# Reshaping a nanobody against a sigma 54 modulation protein

Our target was the sigma 54 modulation protein / S30EA ribosomal protein from Rhodobacterales.

Target sequence: MQIQVNTDNFIHGDERVIEVAKAAVLNDLGHMDERLTRIEVHLKDQNAEKHGPDHILCTIEARPRGMDPMSAHHGAADIQAALKGSAKKLRTRLSSVFEKASAHR

Starting nanobody, numbered sequentially along the chain: QLQLVESGGGLVQAGGSMRLSCAASGSISNKDMGWHRQAPGKQRELVAAILKLIILYDDSVKGRFTISRDNTKNTVYLQMNSLKVEDTAVYYCARIAFSGGIMRFYWGQGTQVTVSS

A model of the two together, with the target as the first chain:
Amino acid sequence: MQIQVNTDNFIHGDERVIEVAKAAVLNDLGHMDERLTRIEVHLKDQNAEKHGPDHILCTIEARPRGMDPMSAHHGAADIQAALKGSAKKLRTRLSSVFEKASAHR
Amino acid sequence: QLQLVESGGGLVQAGGSMRLSCAASGSISNKDMGWHRQAPGKQRELVAAILKLIILYDDSVKGRFTISRDNTKNTVYLQMNSLKVEDTAVYYCARIAFSGGIMRFYWGQGTQVTVSS
């Protein structure tokens, strides 16, 4: 399972951010490593466009083997919470898709 | 290849405590390590991990479980307190390798934990 982390101009993609992204993917998607080929994590600070408490947007896109990519997103006040929320939502979507694929076979 | 052997599992009553051990065949210094579990008919899920900069826990075990390591003994521990029936599972130790953007898991054989009411 390959992991790429992308940040916008307002978020520094340093070692700490990479570790937090790795932790979020591990927590919710790590058990799917044989069924996923690639995960892309996108972090954006929406502060210039939004003056609310949930200004960090995380989008996680997953590429299942032999399937179209799918994604989920979550806004939060900090990077860790945005990552956790997005990864949890994506786990729910992938689990549903994998169950449906098993039922048709 | 690093070999992992879990021990310390068994039967325990709800509200009880248990400590799992994971003996590694080589050095675990600076290696990402974790505990996962798999209940019957369910997918394997993360319980806890020690990463380079972060210790993380699944929300269902926070405040009850503690992951730790002893690098001199090449051993990872999972202290489990306030055990619940839903904690019943096979518990797996893992080395979590992350290199070149690729995450890989190296699993132990697992140890059964059964929590009775």
């Amino acid at each position: 399972m390959q992991i790429q982390v992308n940040t916008d101009n307002f978020i520094h993609g340093d070692e700490r951010v990479i570790e937090v992204a790795k932790a979020a993917v591990l927590n919710d998607l790590g058990h799917m490593d044989e069924r996923l080929t690639r995960i892309e994590v996108h972090l954006k600070d929406q502060n210039a466009e939004k003056h609310g408490p949930d200004h960090i947007l995380c989008t996680i896109e997953a590429r299942p083997r032999g399937m179209d990519p799918m994604s989920a997103h979550h806004g939060a006040a900090d990077i860790q919470a945005a990552l956790k929320g997005s990864a949890k939502k994506l786990r729910t979507r992938l689990s549903s898709v994998f169950e449906k694929a098993s039922a048709h076979r | 290849q690093l070999q992992l052997v879990e021990s310390g599992g068994g039967l325990v009553q709800a509200g009880g405590s248990m400590r799992l051990s994971c003996a590694a065949s080589g050095s675990i210094s600076n290696k990402d390590m974790g505990w996962h579990r798999q209940a019957p008919g369910k997918q394997r899920e993360l319980v806890a991990a020690i990463l380079k900069l972060i210790i993380l826990y699944d929300d269902s075990v926070k405040g009850r479980f503690t992951i730790s390591r002893d690098n001199t003994k090449n051993t990872v521990y999972l202290q489990m307190n306030s055990l619940k029936v839903e904690d019943t599972a096979v518990y797996y130790c893992a080395r979590i390798a992350f290199s070149g953007g690729i995450m890989r898991f190296y699993w132990g054989q697992g140890t059964q934990v059964t929590v009775s009411s």

Every structure and binding effect here was inferred by computation, not measured.

## CDR2 and the target's helix

Trial 1, D58G in the binder's CDR2, was predicted to be neutral for binding. D58 had only grazed the target's N27, and glycine made no lasting contact, so there was probably little to lose. The starting design remained the incumbent, our best design so far.

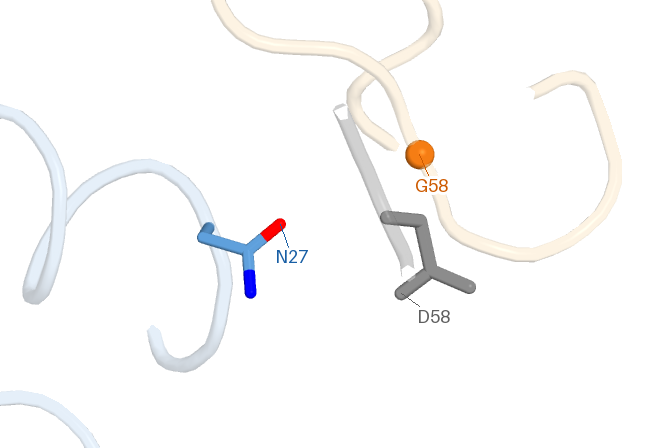
D58G beside target N27, with the old side chain in gray, the new residue in orange and the target in blue. Dashes in these pictures mark polar contacts in a single prediction; only those that persist from model to model count as bonds in the text.

Trial 2 changed CDR2 by L51I, and what followed for predicted binding was impairment. Leucine had rested against A23 on the target's helix, whereas the isoleucine variant could not be placed reliably. The two side chains are isomers, which suggested that shape mattered here.

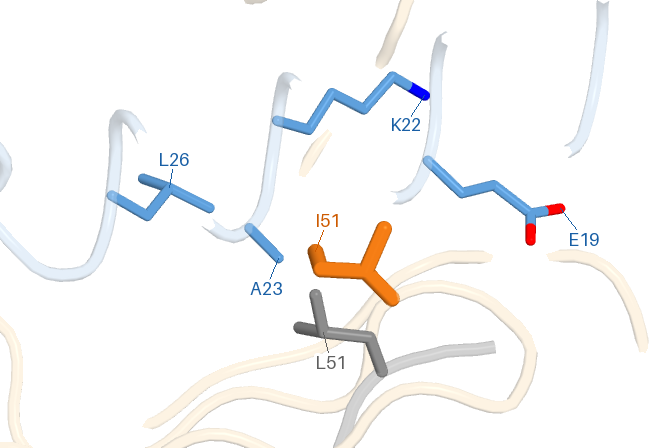
L51I with target E19, K22, A23 and L26.

After L51F and the CDR3 mutation A97S in trial 3, predicted affinity increased greatly over the incumbent's. F51 still lay against target A23, and binder position 97 made no steady contact before or after. Nearby, the binder's I54 gained a backbone hydrogen bond to target E19, while its D32 lost a salt bridge to target K22. The larger ring may have seated CDR2 better, but neither mutation was tried alone. Both were carried forward.

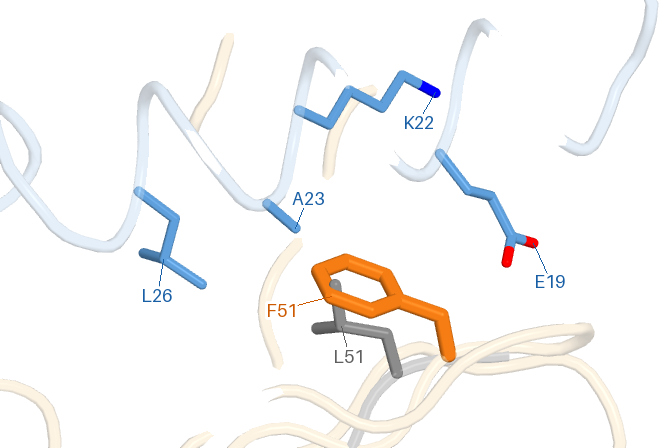
L51F with target E19, K22, A23 and L26.

## CDR3 and the target's first strand

Trial 4, M103L in CDR3, was computed to be neutral for binding, and methionine stayed. Both residues formed a backbone hydrogen bond with target M1 and leaned on target I3. Leucine exchanged packing against the target's M1 and D33 for its L26, apparently an even trade between hydrophobic side chains of similar size.

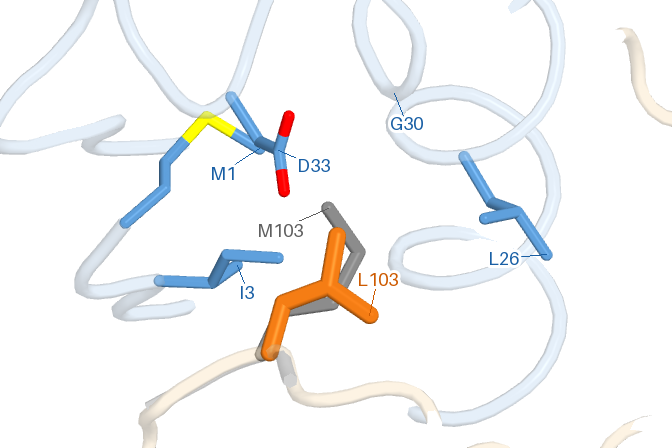
M103L with target M1, I3, L26, G30 and D33.

Trial 5 trimmed the same residue by M103A, and the predicted consequence was severe impairment. Methionine had reached the target's M1, I3 and D33; with alanine, no dependable binding arrangement emerged. A lone methyl group was presumably too small to do what leucine could.

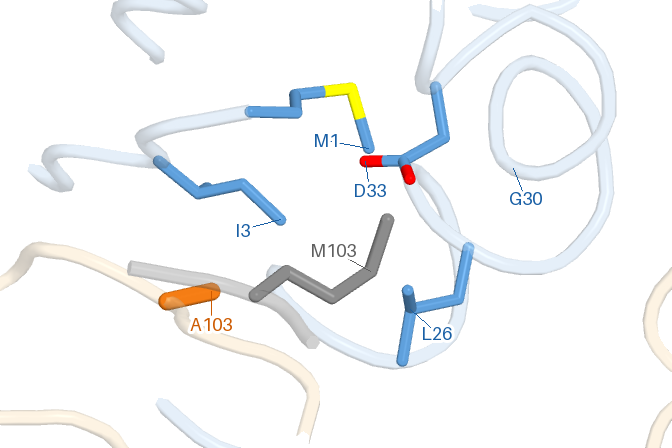
M103A with target M1, I3, L26, G30 and D33.

## The loops around the helix

Following L56V in CDR2, trial 6, modelled affinity increased, giving us a new incumbent. Leucine had touched target A23 and N27, and valine kept only A23. However, the binder's F51 now reached target L26, and its I54 reached target R16. The binder's K62 also no longer sat near the like-charged target K84. Perhaps the shorter side chain let its neighbors settle onto the helix.

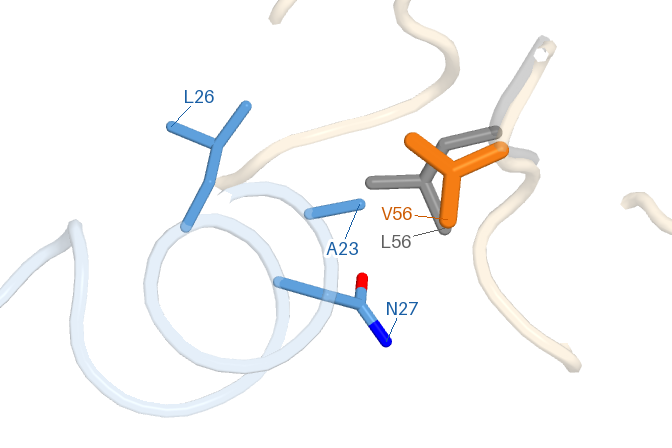
L56V with target A23, L26 and N27.

Trial 7, F98R in CDR3, was strongly unfavorable for predicted binding. The phenyl ring had nestled against target I3 and K22, but arginine merely brushed target E19 and K22. Lysine has a hydrocarbon stem that can support a ring and a positive tip that repels arginine, so both packing and charge may have suffered.

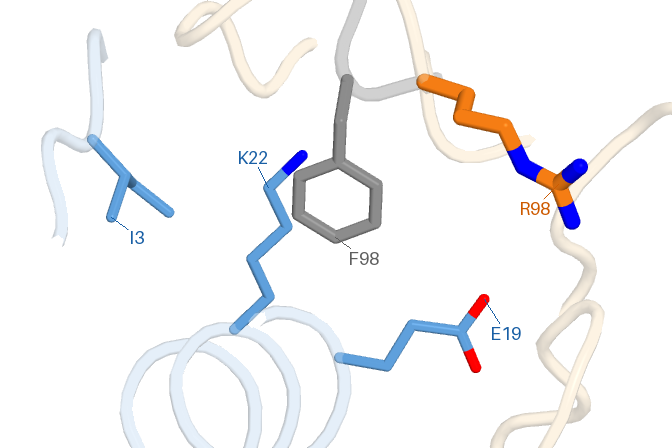
F98R with target I3, E19 and K22.

Trial 8 changed CDR1 by D32E, and the computed result was enhanced binding, so the mutation joined the incumbent. Aspartate and the longer glutamate both sat near the target's E19, negative beside negative. The contacts did not explain this gain.

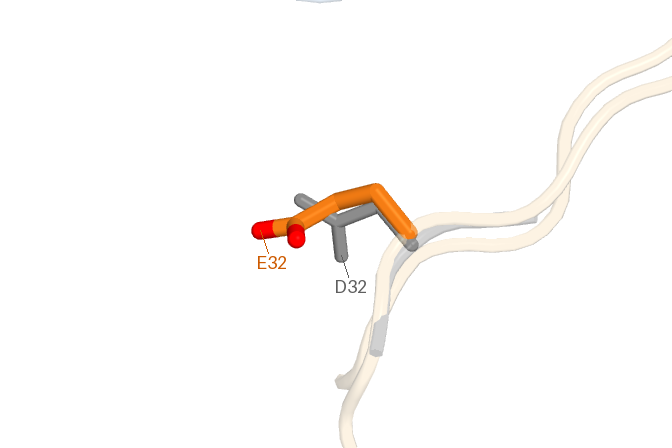
D32E, with no target residue close enough to be drawn.

With I96V in CDR3, trial 9, expected affinity decreased sharply. Both side chains touched target L26, and the only other difference was that binder E32 was no longer near target E19. The contacts offered no clear cause, although isoleucine's extra carbon may have made a snugger fit.

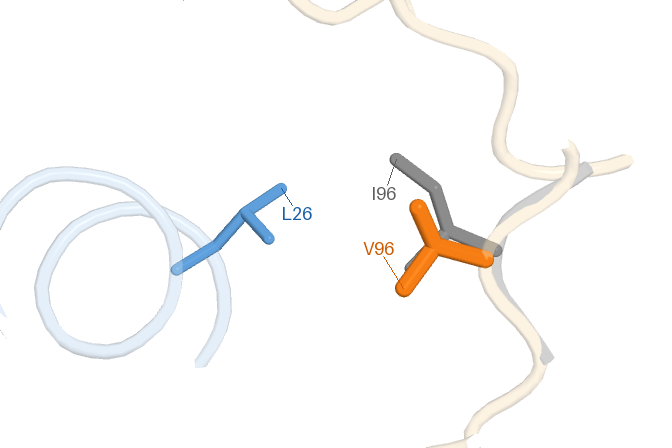
I96V with target L26.

Trial 10 repeated M103A on the updated incumbent, and it was again predicted to be highly unfavorable. This time we could see what went missing. Alanine kept the backbone hydrogen bond with target M1 but lost methionine's packing against M1, I3, D33 and, in this incumbent, L26. The backbone link apparently could not compensate for the missing side chain.

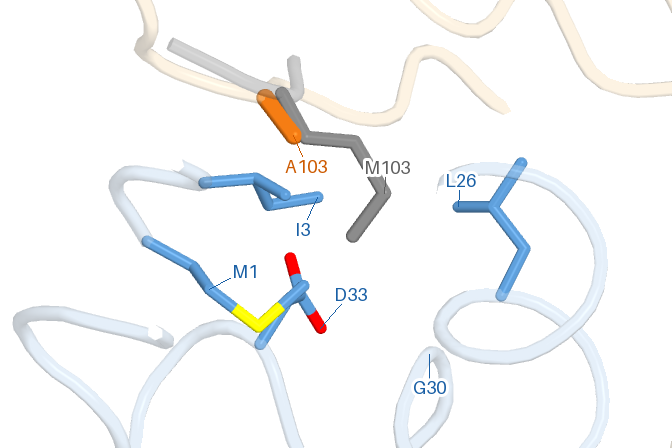
M103A among target M1, I3, L26, G30 and D33.

## The helix face opposite binder position 51

Trial 11 altered the binder by F51Y, and what followed was a large impairment of modelled binding. In the incumbent, F51 spread across target E19, K22, A23 and L26. The tyrosine variant had no trustworthy placement, so we could only infer that its added hydroxyl lacked room or a hydrogen-bond partner.

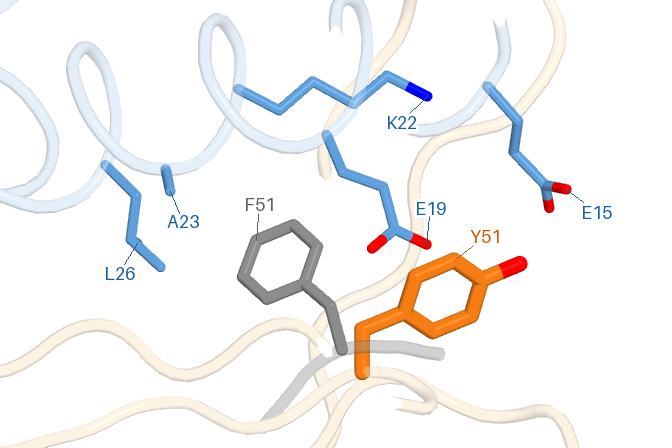
F51Y laid onto the earlier design's pose, with target E15, E19, K22, A23 and L26.

After F51V in trial 12, predicted affinity fell far below the incumbent's. Of the ring's target partners, valine retained only A23. The binder's K52 also lost its backbone hydrogen bond to target E19, and its L53 stopped packing against target E15 and R16. Being hydrophobic seemed insufficient without the reach of the ring.

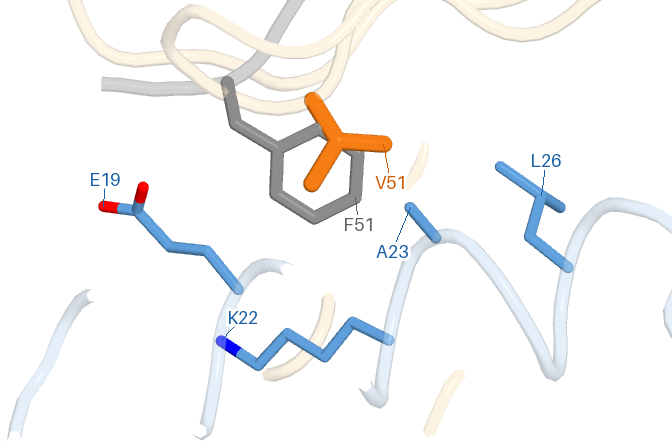
F51V with target E19, K22, A23 and L26.

Trial 13 paired F51L with I54A, both in CDR2, and was very unfavorable for computed binding. Leucine reached only target A23, while alanine gave up I54's hold on target R16, E19 and V20, including the backbone hydrogen bond. A new salt bridge between binder E32 and target K22 did not rescue the design. Both mutations removed hydrophobic surface, and their costs could not be separated.

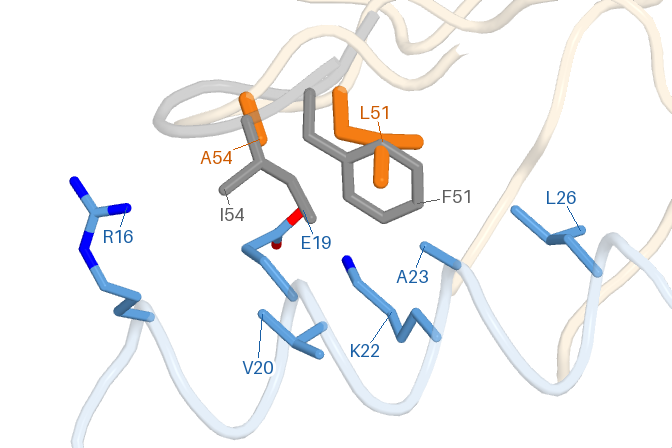
F51L and I54A with target R16, E19, V20, K22, A23 and L26.

## Across the helix and strand

Trial 14 introduced D58Y in CDR2 and M103D in CDR3, with heavy impairment of binding as the prediction. The variant found no convincing position on the target. D58 had been marginal, whereas M103 had lain among the target's hydrophobic M1, I3 and L26 and its acidic D33. A short, negative side chain would probably suit that setting poorly, though the tyrosine could also have contributed.

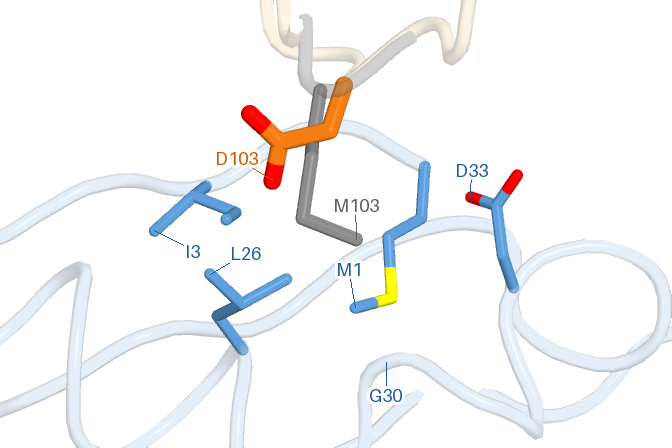
M103D laid onto the earlier design's pose, with target M1, I3, L26, G30 and D33.

Following A49V and F51Y in CDR2, trial 15, computed affinity decreased steeply. A49 had just skimmed target L26, which F51 also touched, and the variant's own contacts were uncertain. Since F51Y alone had already fared badly, we learned only that the bulkier valine did not make up for it.

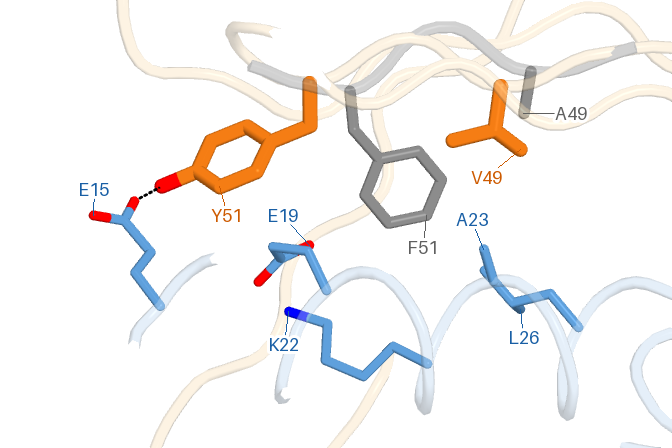
A49V and F51Y with target E15, E19, K22, A23 and L26.

Trial 16, K52H in CDR2 with F98K in CDR3, was predicted to be deeply unfavorable. Histidine, usually uncharged, kept the backbone hydrogen bond to target E19 but lost lysine's packing and salt bridge with target E15. K98 lost target I3 and scarcely met target K22, much as arginine had. Either mutation, or both, could have caused the drop.

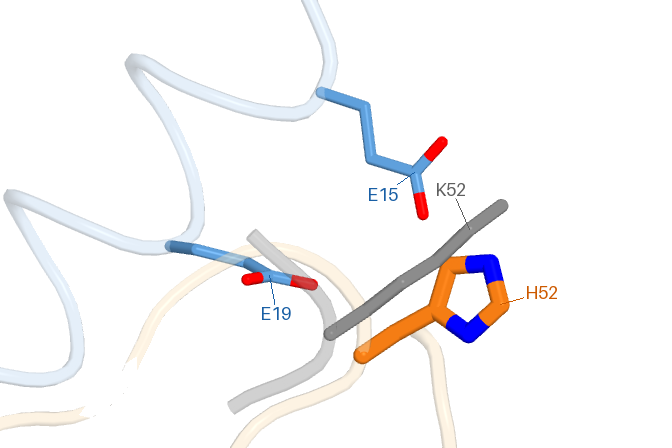
K52H with target E15 and E19.

Trial 17 changed the binder by F51L and M103F, and the expected effect on binding was major impairment. L51 again touched only target A23, and binder I54 lost its backbone hydrogen bond to target E19. F103 still lay against target M1, I3 and L26, but lost D33 and the backbone bond to M1. A rigid ring may have disturbed the strand pairing, though its effect was not isolated.

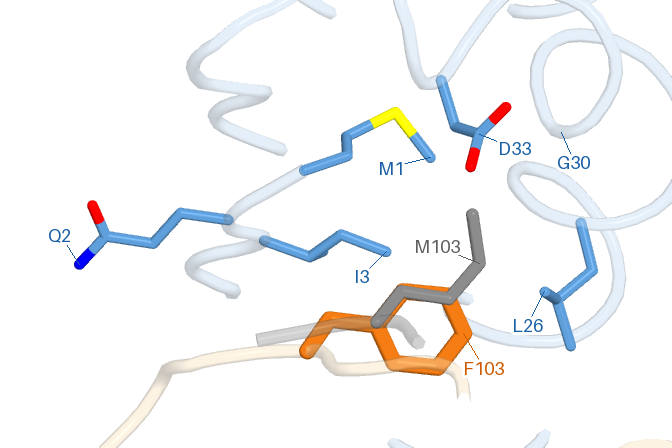
M103F with target M1, Q2, I3, L26, G30 and D33.

With F51N in trial 18, modelled affinity dropped far below the incumbent's. No reliable complex emerged to inspect, but a small polar amide would be unlikely to replace the ring's broad cover of the target helix from E19 to L26.

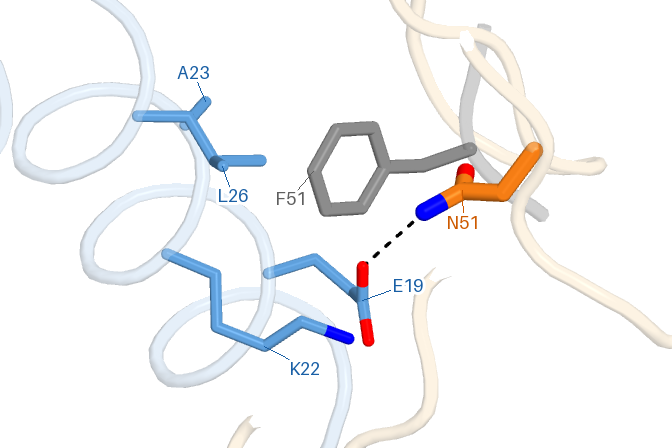
F51N with target E19, K22, A23 and L26.

Trial 19 revisited F98R, now with E32 in the binder, and was strongly unfavorable for predicted binding. This time the variant's placement was unresolved. As before, trading the ring against target I3 and K22 for a positive charge was the likely cost.

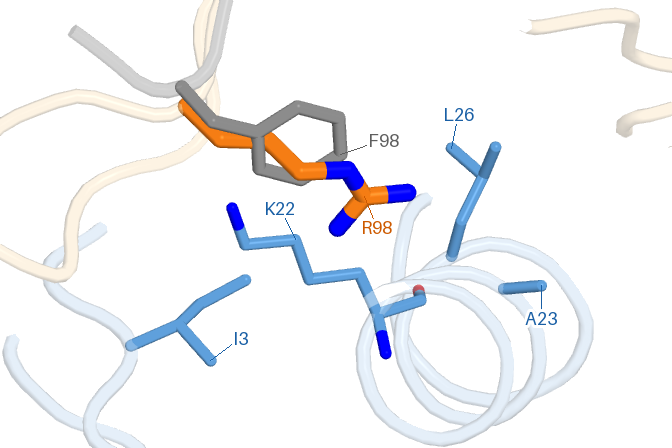
F98R laid onto the earlier design's pose, with target I3, K22, A23 and L26.

## The interface as a whole

The best design was the incumbent from trial 8, carrying D32E, L51F, L56V and A97S. It was predicted to bind far better than the start, and its interface was modelled with confidence.

Final sequence: QLQLVESGGGLVQAGGSMRLSCAASGSISNKEMGWHRQAPGKQRELVAAIFKLIIVYDDSVKGRFTISRDNTKNTVYLQMNSLKVEDTAVYYCARISFSGGIMRFYWGQGTQVTVSS

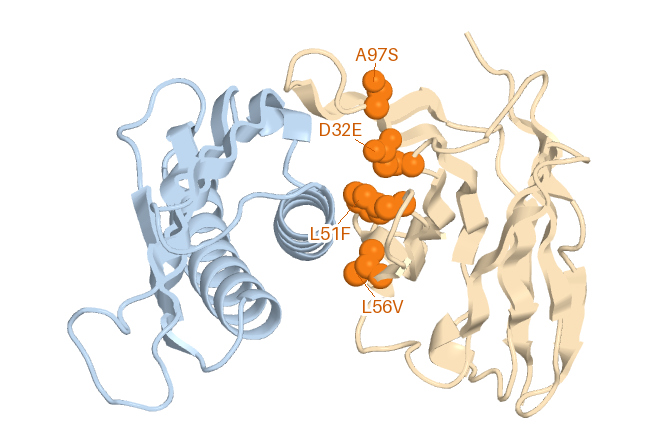
The whole final complex, with the target in pale blue, the binder in pale orange and the side chains that differ from the start as orange spheres.

So what did this target want from a binder? Along its helix, the predictions favored phenylalanine at binder position 51, spanning target E19, K22, A23 and L26. The binder's hydrophobic L53 and I54 added packing and backbone hydrogen bonds, and a compact valine did better than leucine at 56. Salt bridges joined binder K52 to target E15 and binder D59 to target K84 and K88, though neither was tested alone. Glutamate was preferred to aspartate at binder position 32, for reasons that remained unclear.

In CDR3, the predictions favored substantial hydrophobic side chains: isoleucine at 96 against target L26, phenylalanine at 98 against target I3 and K22, and methionine or leucine at 103. The backbones of binder residues 101 and 103 paired with the target's first strand.

The predictions argued against tyrosine or smaller residues at binder position 51, valine at 96, a positive charge at 98, and alanine or, less certainly, aspartate at 103. Above all, they favored closely fitted hydrophobic cover of the target's helix and neighboring strand.